The binder covers a surface of the target made of helices and neighboring loops, where aromatic and small hydrophobic side chains lie beside charged ones. The target is a putative addiction module antidote protein from Duganella lactea, possibly a single domain of it, and the binder is a nanobody. All structures and binding effects here are computed, not measured.

Target sequence: MPDYHPYDFAAALVDAASIKTFLSEALQPGDMRYFSAALTIVGRSKGITELAVKTALPHEQIAAALTAPDNLRSATTCAILQAIGLQLHPSSAS

Starting nanobody: QVQLVESGGGLVQAGGSLRLSCAASGRTFSYYTMGWFRQAPGKERESVAAISTSGRPLHYADSVKGRFTISRDNSKNTVYLQMNSLKPEDTAVYYCAALVPGAVITVGNAIYWGQGTQVTVSS

The predicted pose of the binder on its target:
């Protein structure tokens, strides 16, 4: 898969579909520091507007949860992943 | 987890060349954007170069463009920095770092760091 220019990658995350693809690929290394860092990239993206609609959560709450250091433990993060059809299960982490 | 170990630093005269290597442990090296950063005495750590997961250079600092070349060999879990036409201003500790693809190439976005290797360029 061709790499994107690093400064444009978050700008490409404009909707829930692009976010789902990005986060699905971010699970492949099996490294939760990697996935947590990927969540922070999503939290700075324009696509969180659509996530706010899908989850009925405020845009600011989503951005804060995804960019927080403990974003993997956030109920808001879990709701977002569920809303886009991506579940983080303990079996996938072990 | 990824562990990064730099090598290849040393003392070189201005106009000389050095090749830095960064050996990574772990089976997931190929998933990371890799970068070289440097920190001169009394200065903040700064980005030097970055390379995509597939080996395409993503970034060079203006001060090194045309003189430094980043490359990687995913079969050896290694990233390289070829430094040519070295100047005294290039004197610094050079660090290897791993980032998630799509992260802005900054110190704050690196998730794994090496211990660094000293490069000293004498006039």
């Amino acid at each position: 898969m061709p790499d994107y220019h690093p400064y444009d990658f978050a700008a490409a995350l404009v909707d829930a579909a692009s976010i789902k693809t990005f986060l699905s690929e971010a699970l492949q290394p099996g490294d939760m520091r990697y996935f947590s860092a990927a969540l922070t990239i999503v939290g700075r993206s324009k696509g969180i507007t659509e996530l706010a609609v899908k989850t009925a959560l405020p845009h600011e709450q989503i951005a804060a949860a995804l960019t927080a250091p403990d974003n993997l433990r956030s109920a808001t993060t879990c709701a977002i992943l569920q809303a886009i059809g991506l579940q983080l299960h303990p079996s996938s982490a072990s | 987890q990824v562990q990064l170990v730099e090598s290849g630093g040393g003392l070189v005269q201005a106009g000389g060349s050095l090749r830095l290597s960064c050996a990574a442990s772990g089976r997931t090296f190929s998933y990371y954007t890799m970068g070289w950063f440097r920190q001169a005495p009394g200065k903040e750590r700064e980005s030097v170069a970055a390379i995509s997961t597939s080996g395409r250079p993503l970034h060079y600092a203006d001060s090194v463009k045309g003189r430094f070349t980043i490359s990687r060999d995913n079969s050896k879990n290694t990233v390289y920095l070829q430094m040519n036409s070295l100047k005294p201003e290039d004197t610094a500790v050079y660090y290897c770092a791993a980032l998630v693809p799509g992260a802005v190439i900054t110190v704050g976005n690196a998730i794994y760091w090496g211990q660094g290797t000293q490069v000293t360029v004498s006039s």

Numbering is sequential along each chain rather than following an antibody scheme. At the start, the binder's CDR1 lies against target Q28, P29, D31 and Y34, while its CDR3 reaches target P6, D31, R33, Y34, A37, A38 and I41. Each variant is built on the current lead, the best design so far, and compared with it.

## Variant 1: A103→S

The CDR3 edit A103→S is predicted to bind better. Alanine only grazes target I41, and serine does the same, so the contacts do not explain the gain. A small polar side chain may simply suit this partly exposed position. The variant becomes the current lead.

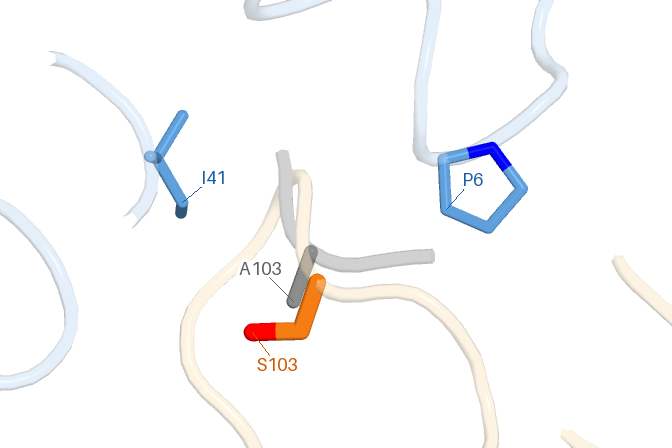
A103→S near target P6 and I41, with the old side chain in gray, the new one in orange and target residues in blue. Throughout, dashed lines are the polar contacts of just the one model drawn; only those that persist from model to model count as bonds in the text.

## Variant 2: I105→L

I105→L, also in CDR3, is predicted to be very harmful. In the current lead, I105 has no consistent contact with the target, yet with leucine the binder cannot be placed reliably. No lost contact accounts for this, and the edit is dropped.

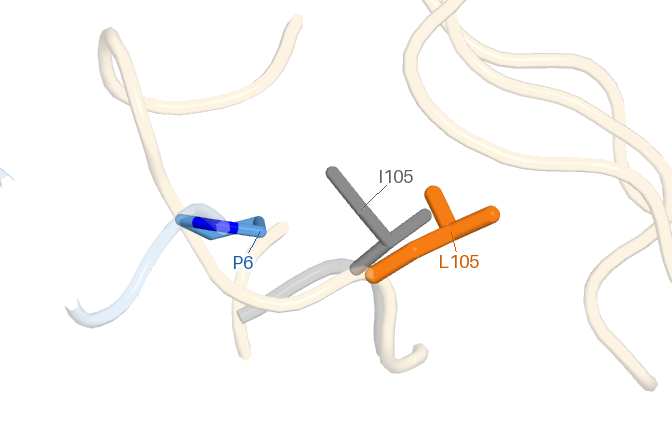
I105→L near target P6, with the variant laid onto the earlier design's pose.

## Variant 3: N109→D

With N109→D in CDR3, the nanobody is predicted to bind much worse. The asparagine makes no lasting target contact, and the aspartate variant has no dependable binding position. The edit adds a negative charge with little change in shape, but the contacts do not show why that matters. N109 stays.

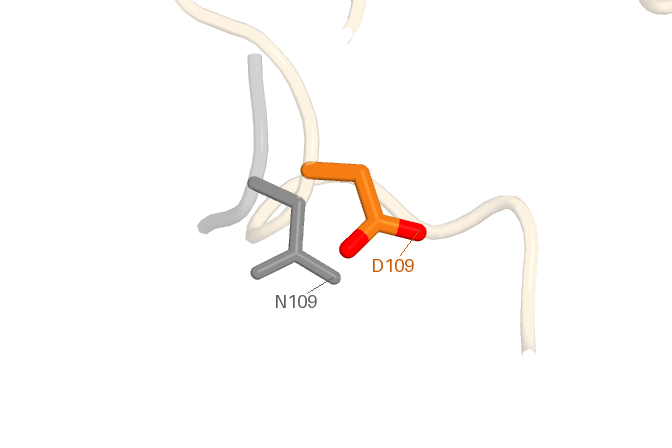
N109→D, with no target residue close enough to be drawn.

## Variant 4: Y31→H and I111→M

Together, Y31→H in CDR1 and I111→M in CDR3 are predicted to be very harmful. Binder Y31 rests against target Q28, P29 and Y34 and has a backbone hydrogen bond to Y34. Binder I111 also touches Y34 and has a backbone hydrogen bond to target R33. The variant's placement is uncertain. A smaller, more polar ring and a more flexible chain could each loosen the fit around Y34, but their effects cannot be separated. Neither is kept.

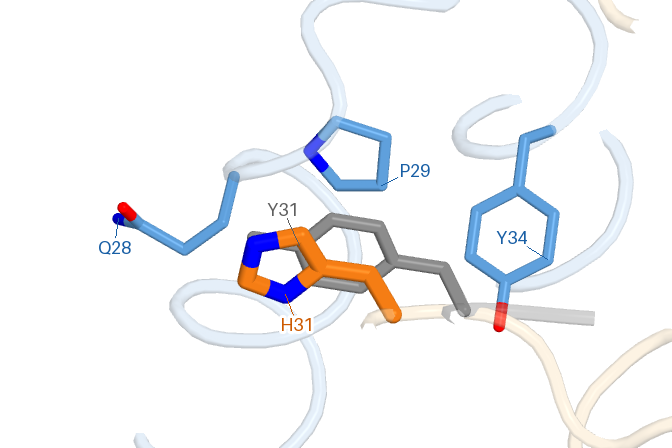
Y31→H with target Q28, P29 and Y34.

## Variant 5: V100→P

The variant with V100→P in CDR3 is predicted to bind far worse. Valine sits against target Y34, A37, A38 and I41, a largely hydrophobic helical patch. With proline, no convincing arrangement of the complex emerges. Proline constrains the backbone and lacks valine's projecting methyl groups, so it probably fills this patch poorly. Valine is retained.

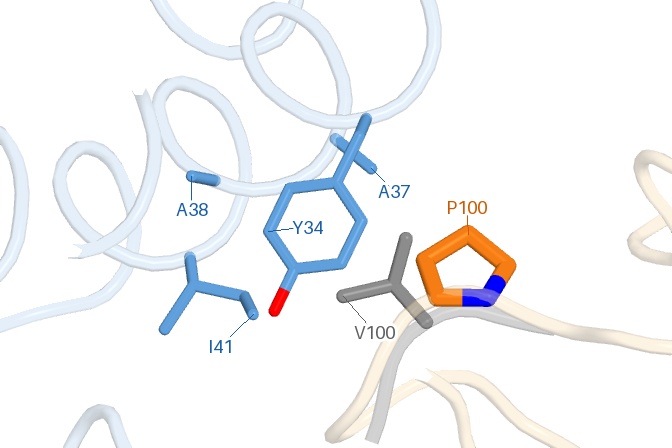
V100→P with target Y34, A37, A38 and I41.

## Variant 6: R56→Q and Y112→F

R56→Q in CDR2, paired with Y112→F in CDR3, is predicted to bind much worse. Binder R56 has no regular target partner, whereas Y112 hydrogen-bonds to target D31 and lies against D31 and R33. The variant does not dock reliably. Phenylalanine lacks the hydroxyl that can bond to a carboxylate, a plausible cause, though removing the arginine's charge may also contribute. Both edits are discarded.

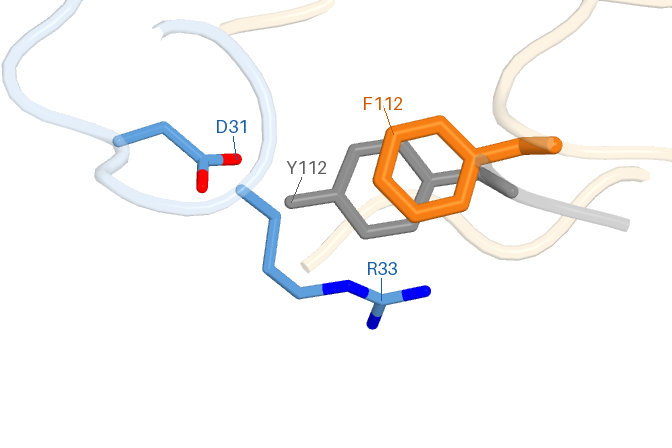
Y112→F with target D31 and R33.

## Variant 7: R56→G and P101→T

Combining R56→G in CDR2 with P101→T in CDR3 is predicted to be harmful. Position 56 stays out of steady contact. Binder P101 rests on target Y34, while threonine forms hydrogen bonds to that residue, including one through the backbone.

The binder shifts: its G102 gains a backbone-to-backbone hydrogen bond with target F9 and its V104 meets target D8, but its Y31 no longer lies against Y34. The new bonds may not repay the lost ring contacts, although R56→G could share the blame. The current lead stands.

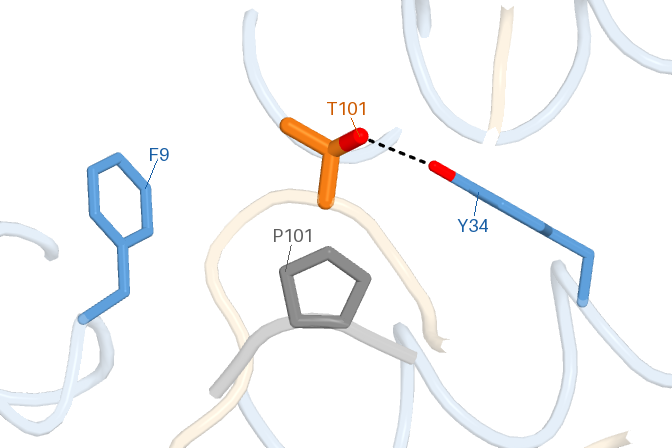
P101→T with target F9 and Y34.

## Variant 8: Y31→R and P101→I

The pair Y31→R in CDR1 and P101→I in CDR3 is predicted to bind far worse. Both original residues touch target Y34, and Y31 also covers target Q28 and P29. After the edits, the binder's position is unresolved. Replacing two rings with a flexible charged chain and a branched one may dismantle the surface that holds Y34, though neither edit is tested alone. Both are set aside.

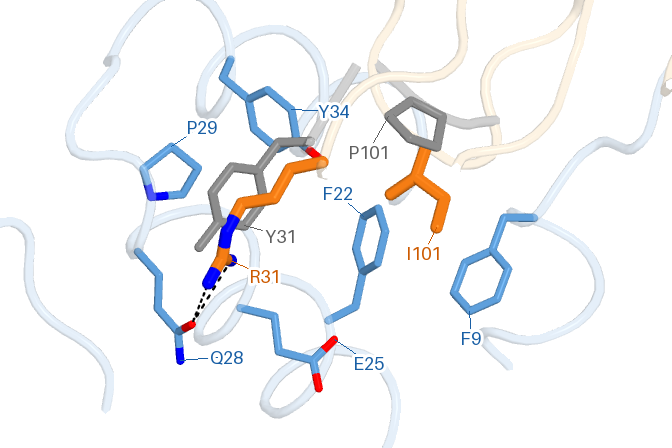
Y31→R and P101→I with target F9, F22, E25, Q28, P29 and Y34.

## Variant 9: I111→N

On its own, the CDR3 edit I111→N is predicted to be very harmful. Isoleucine provides hydrophobic contact with target Y34 alongside the backbone hydrogen bond to target R33, and the asparagine variant finds no trustworthy placement. Methionine also fared badly here, albeit with a second edit, so isoleucine's branched shape may matter as well as its hydrophobicity. I111 remains.

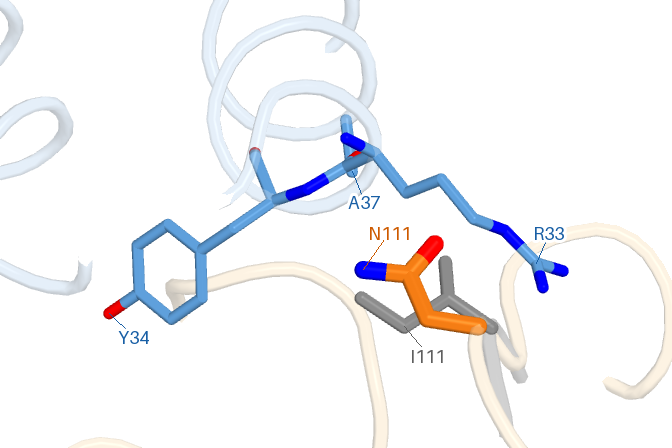
I111→N with target R33, Y34 and A37, the variant laid onto the earlier design's pose.

## Variant 10: L99→G and I105→L

With L99→G and I105→L, both in CDR3, the nanobody is predicted to bind better. Neither position holds a steady target contact before or after, so the contacts offer no explanation. I105→L alone was predicted to be very harmful on this same lead, which points to L99→G or to the combination. Glycine may let the loop settle differently next to V100. Both edits enter the current lead.

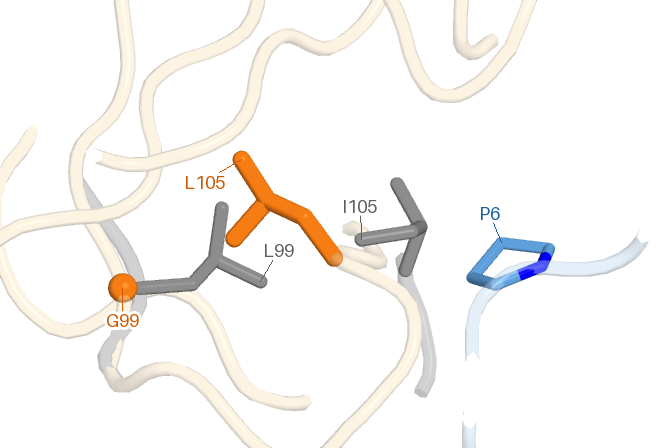
L99→G and I105→L with target P6.

## Variant 11: V100→P

V100→P, now next to G99, is predicted to be very harmful. Valine touches target Y34, A37, A38 and I41, while proline reaches only A37. This supports the inference from variant 5 that proline leaves much of the hydrophobic patch uncovered. The edit is rejected.

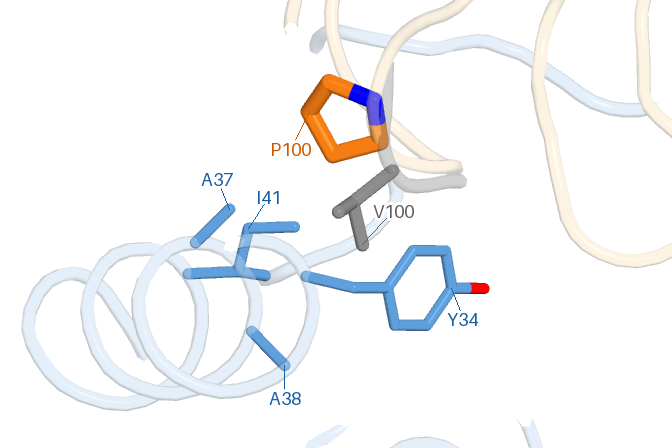
V100→P beside target Y34, A37, A38 and I41.

## Variant 12: T33→D

In CDR1, T33→D is predicted to be helpful. Threonine has no consistent target contact, but aspartate lies against Y7, in a loop near the target's N-terminus, and hydrogen-bonds to it. A carboxylate is a good acceptor for a tyrosine hydroxyl, and this added attachment probably explains the gain. The variant becomes the current lead.

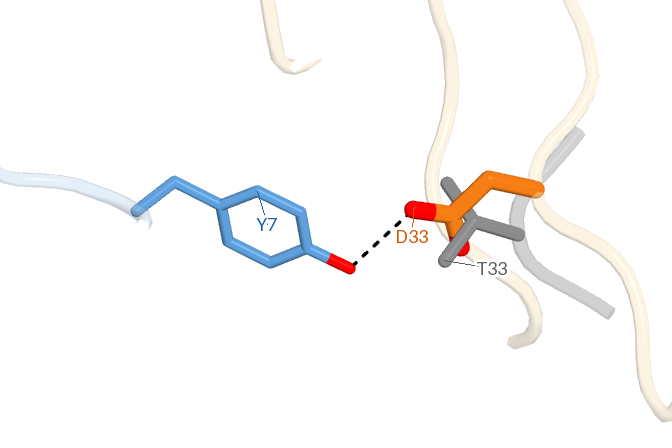
T33→D with target Y7.

## Variant 13: Y32→L

The neighboring CDR1 edit Y32→L is predicted to bind much worse. Binder Y32 hydrogen-bonds to target D31 and rests against target Y34. With leucine, the way the partners meet becomes uncertain. Leucine is hydrophobic but has neither a ring nor a hydroxyl, so it likely cannot serve both target residues. Tyrosine stays.

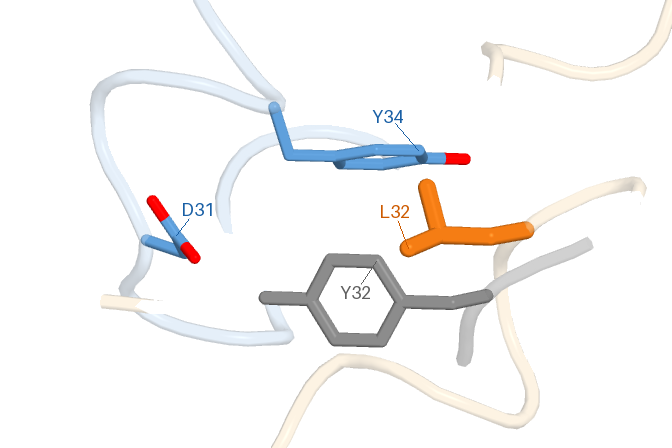
Y32→L with target D31 and Y34.

## Variant 14: Y32→G

Removing that side chain with Y32→G is predicted to be very harmful. The hydrogen bond to target D31 disappears, and glycine only brushes target Y34. The binder moves, and its Y31 loses contact with target Q28 and P29, along with the backbone hydrogen bond to Y34. Y32 thus appears to hold its neighbor in place as well, and it is retained.

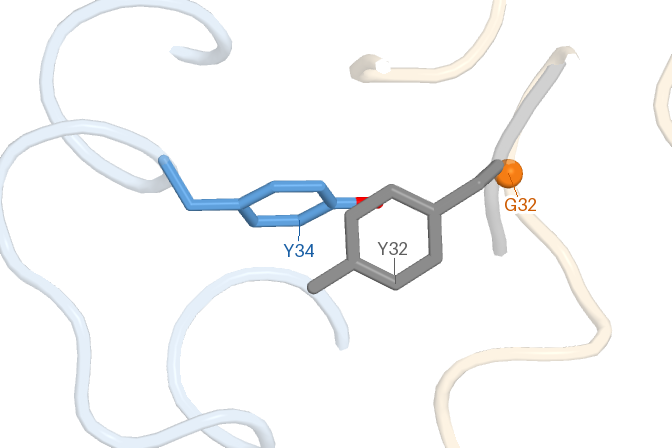
Y32→G with target Y34, the old binder laid onto the new pose.

## Variant 15: N109→D

Applied to the current lead, N109→D in CDR3 is predicted to bind far worse. Asparagine has no steady partner, whereas aspartate forms a salt bridge with target R44. The binder shifts and its I111 meets target A37, but binder D33 loses its hydrogen bond and other contact with target Y7, and binder P101 leaves target Y34. The salt bridge seems to cost more than it brings, though it is unknown whether the same pull acted in variant 3. N109 is kept.

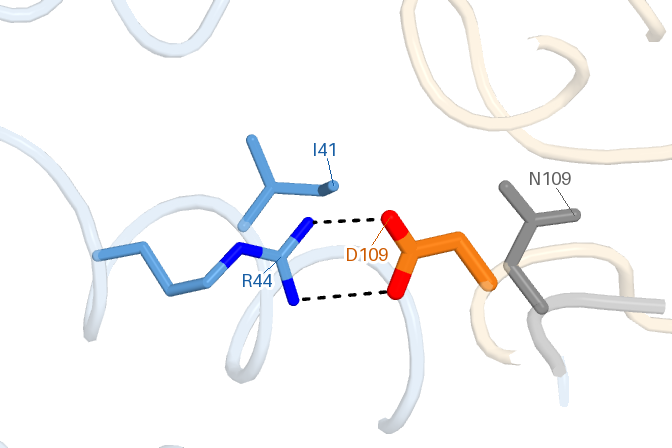
N109→D with target I41 and R44.

## Variant 16: S54→N and V100→I

S54→N in CDR2 together with V100→I in CDR3 is predicted to bind better. Position 54 makes no lasting target contact in either form. In the current lead, V100 reaches only target Y34 and A37; isoleucine also reaches A38 and I41, although binder I111 loses its contact with Y34. The extra carbon plausibly fills the hydrophobic patch more fully, but no variant separates the two edits. Both are carried forward.

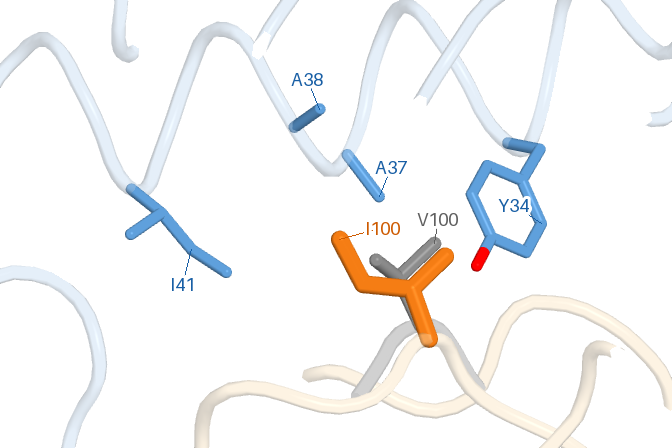
V100→I with target Y34, A37, A38 and I41.

## The resulting design

Variant 16 is the best design overall. It carries T33→D, S54→N, L99→G, V100→I, A103→S and I105→L, has a confidently modelled interface, and is predicted to bind far better than the starting nanobody.

Final nanobody: QVQLVESGGGLVQAGGSLRLSCAASGRTFSYYDMGWFRQAPGKERESVAAISTNGRPLHYADSVKGRFTISRDNSKNTVYLQMNSLKPEDTAVYYCAAGIPGSVLTVGNAIYWGQGTQVTVSS

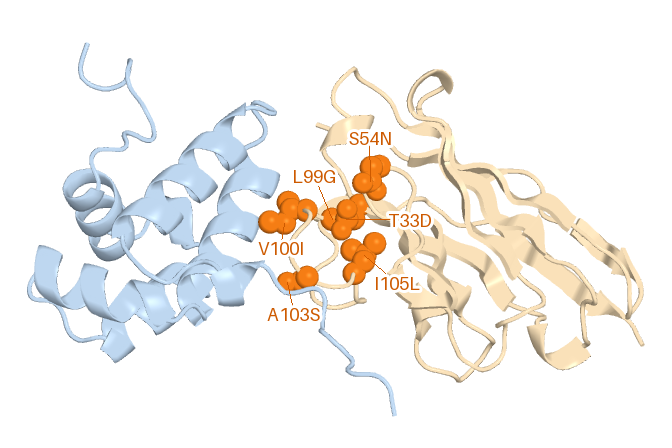
The whole final complex, with the target in pale blue, the binder in pale orange and side chains that differ from the start as orange spheres.

## What this target wants from a binder

The predictions favor a close fit around target Y34, supplied by binder Y31, Y32, I100 and P101. Position 100 suits a branched hydrophobic side chain that extends over target A37, A38 and I41. Isoleucine is preferred at binder position 111, which in the final model lies against target R33 and keeps its backbone hydrogen bond to it.

Around this center, the predictions favor polar groups matched to nearby partners: binder tyrosines at 32 and 112 for target D31, and aspartate at binder position 33 for target Y7. In the final model, binder L58 and V104 also touch Y7, P101 and the G102 backbone engage target F9, and a small polar S103 hydrogen-bonds to target R44. Glycine at 99 with leucine at 105 is favored as a pair, for reasons the contacts do not reveal.

The predictions argue against proline at 100, leucine or glycine at 32, asparagine at 111, aspartate at 109, and leucine at 105 while L99 remains. Replacing Y31, P101 or Y112 is also disfavored, though only on evidence from paired edits. New hydrogen bonds or salt bridges are not expected to help when they come with a shift that loosens the binder's hold on target Y34 or Y7.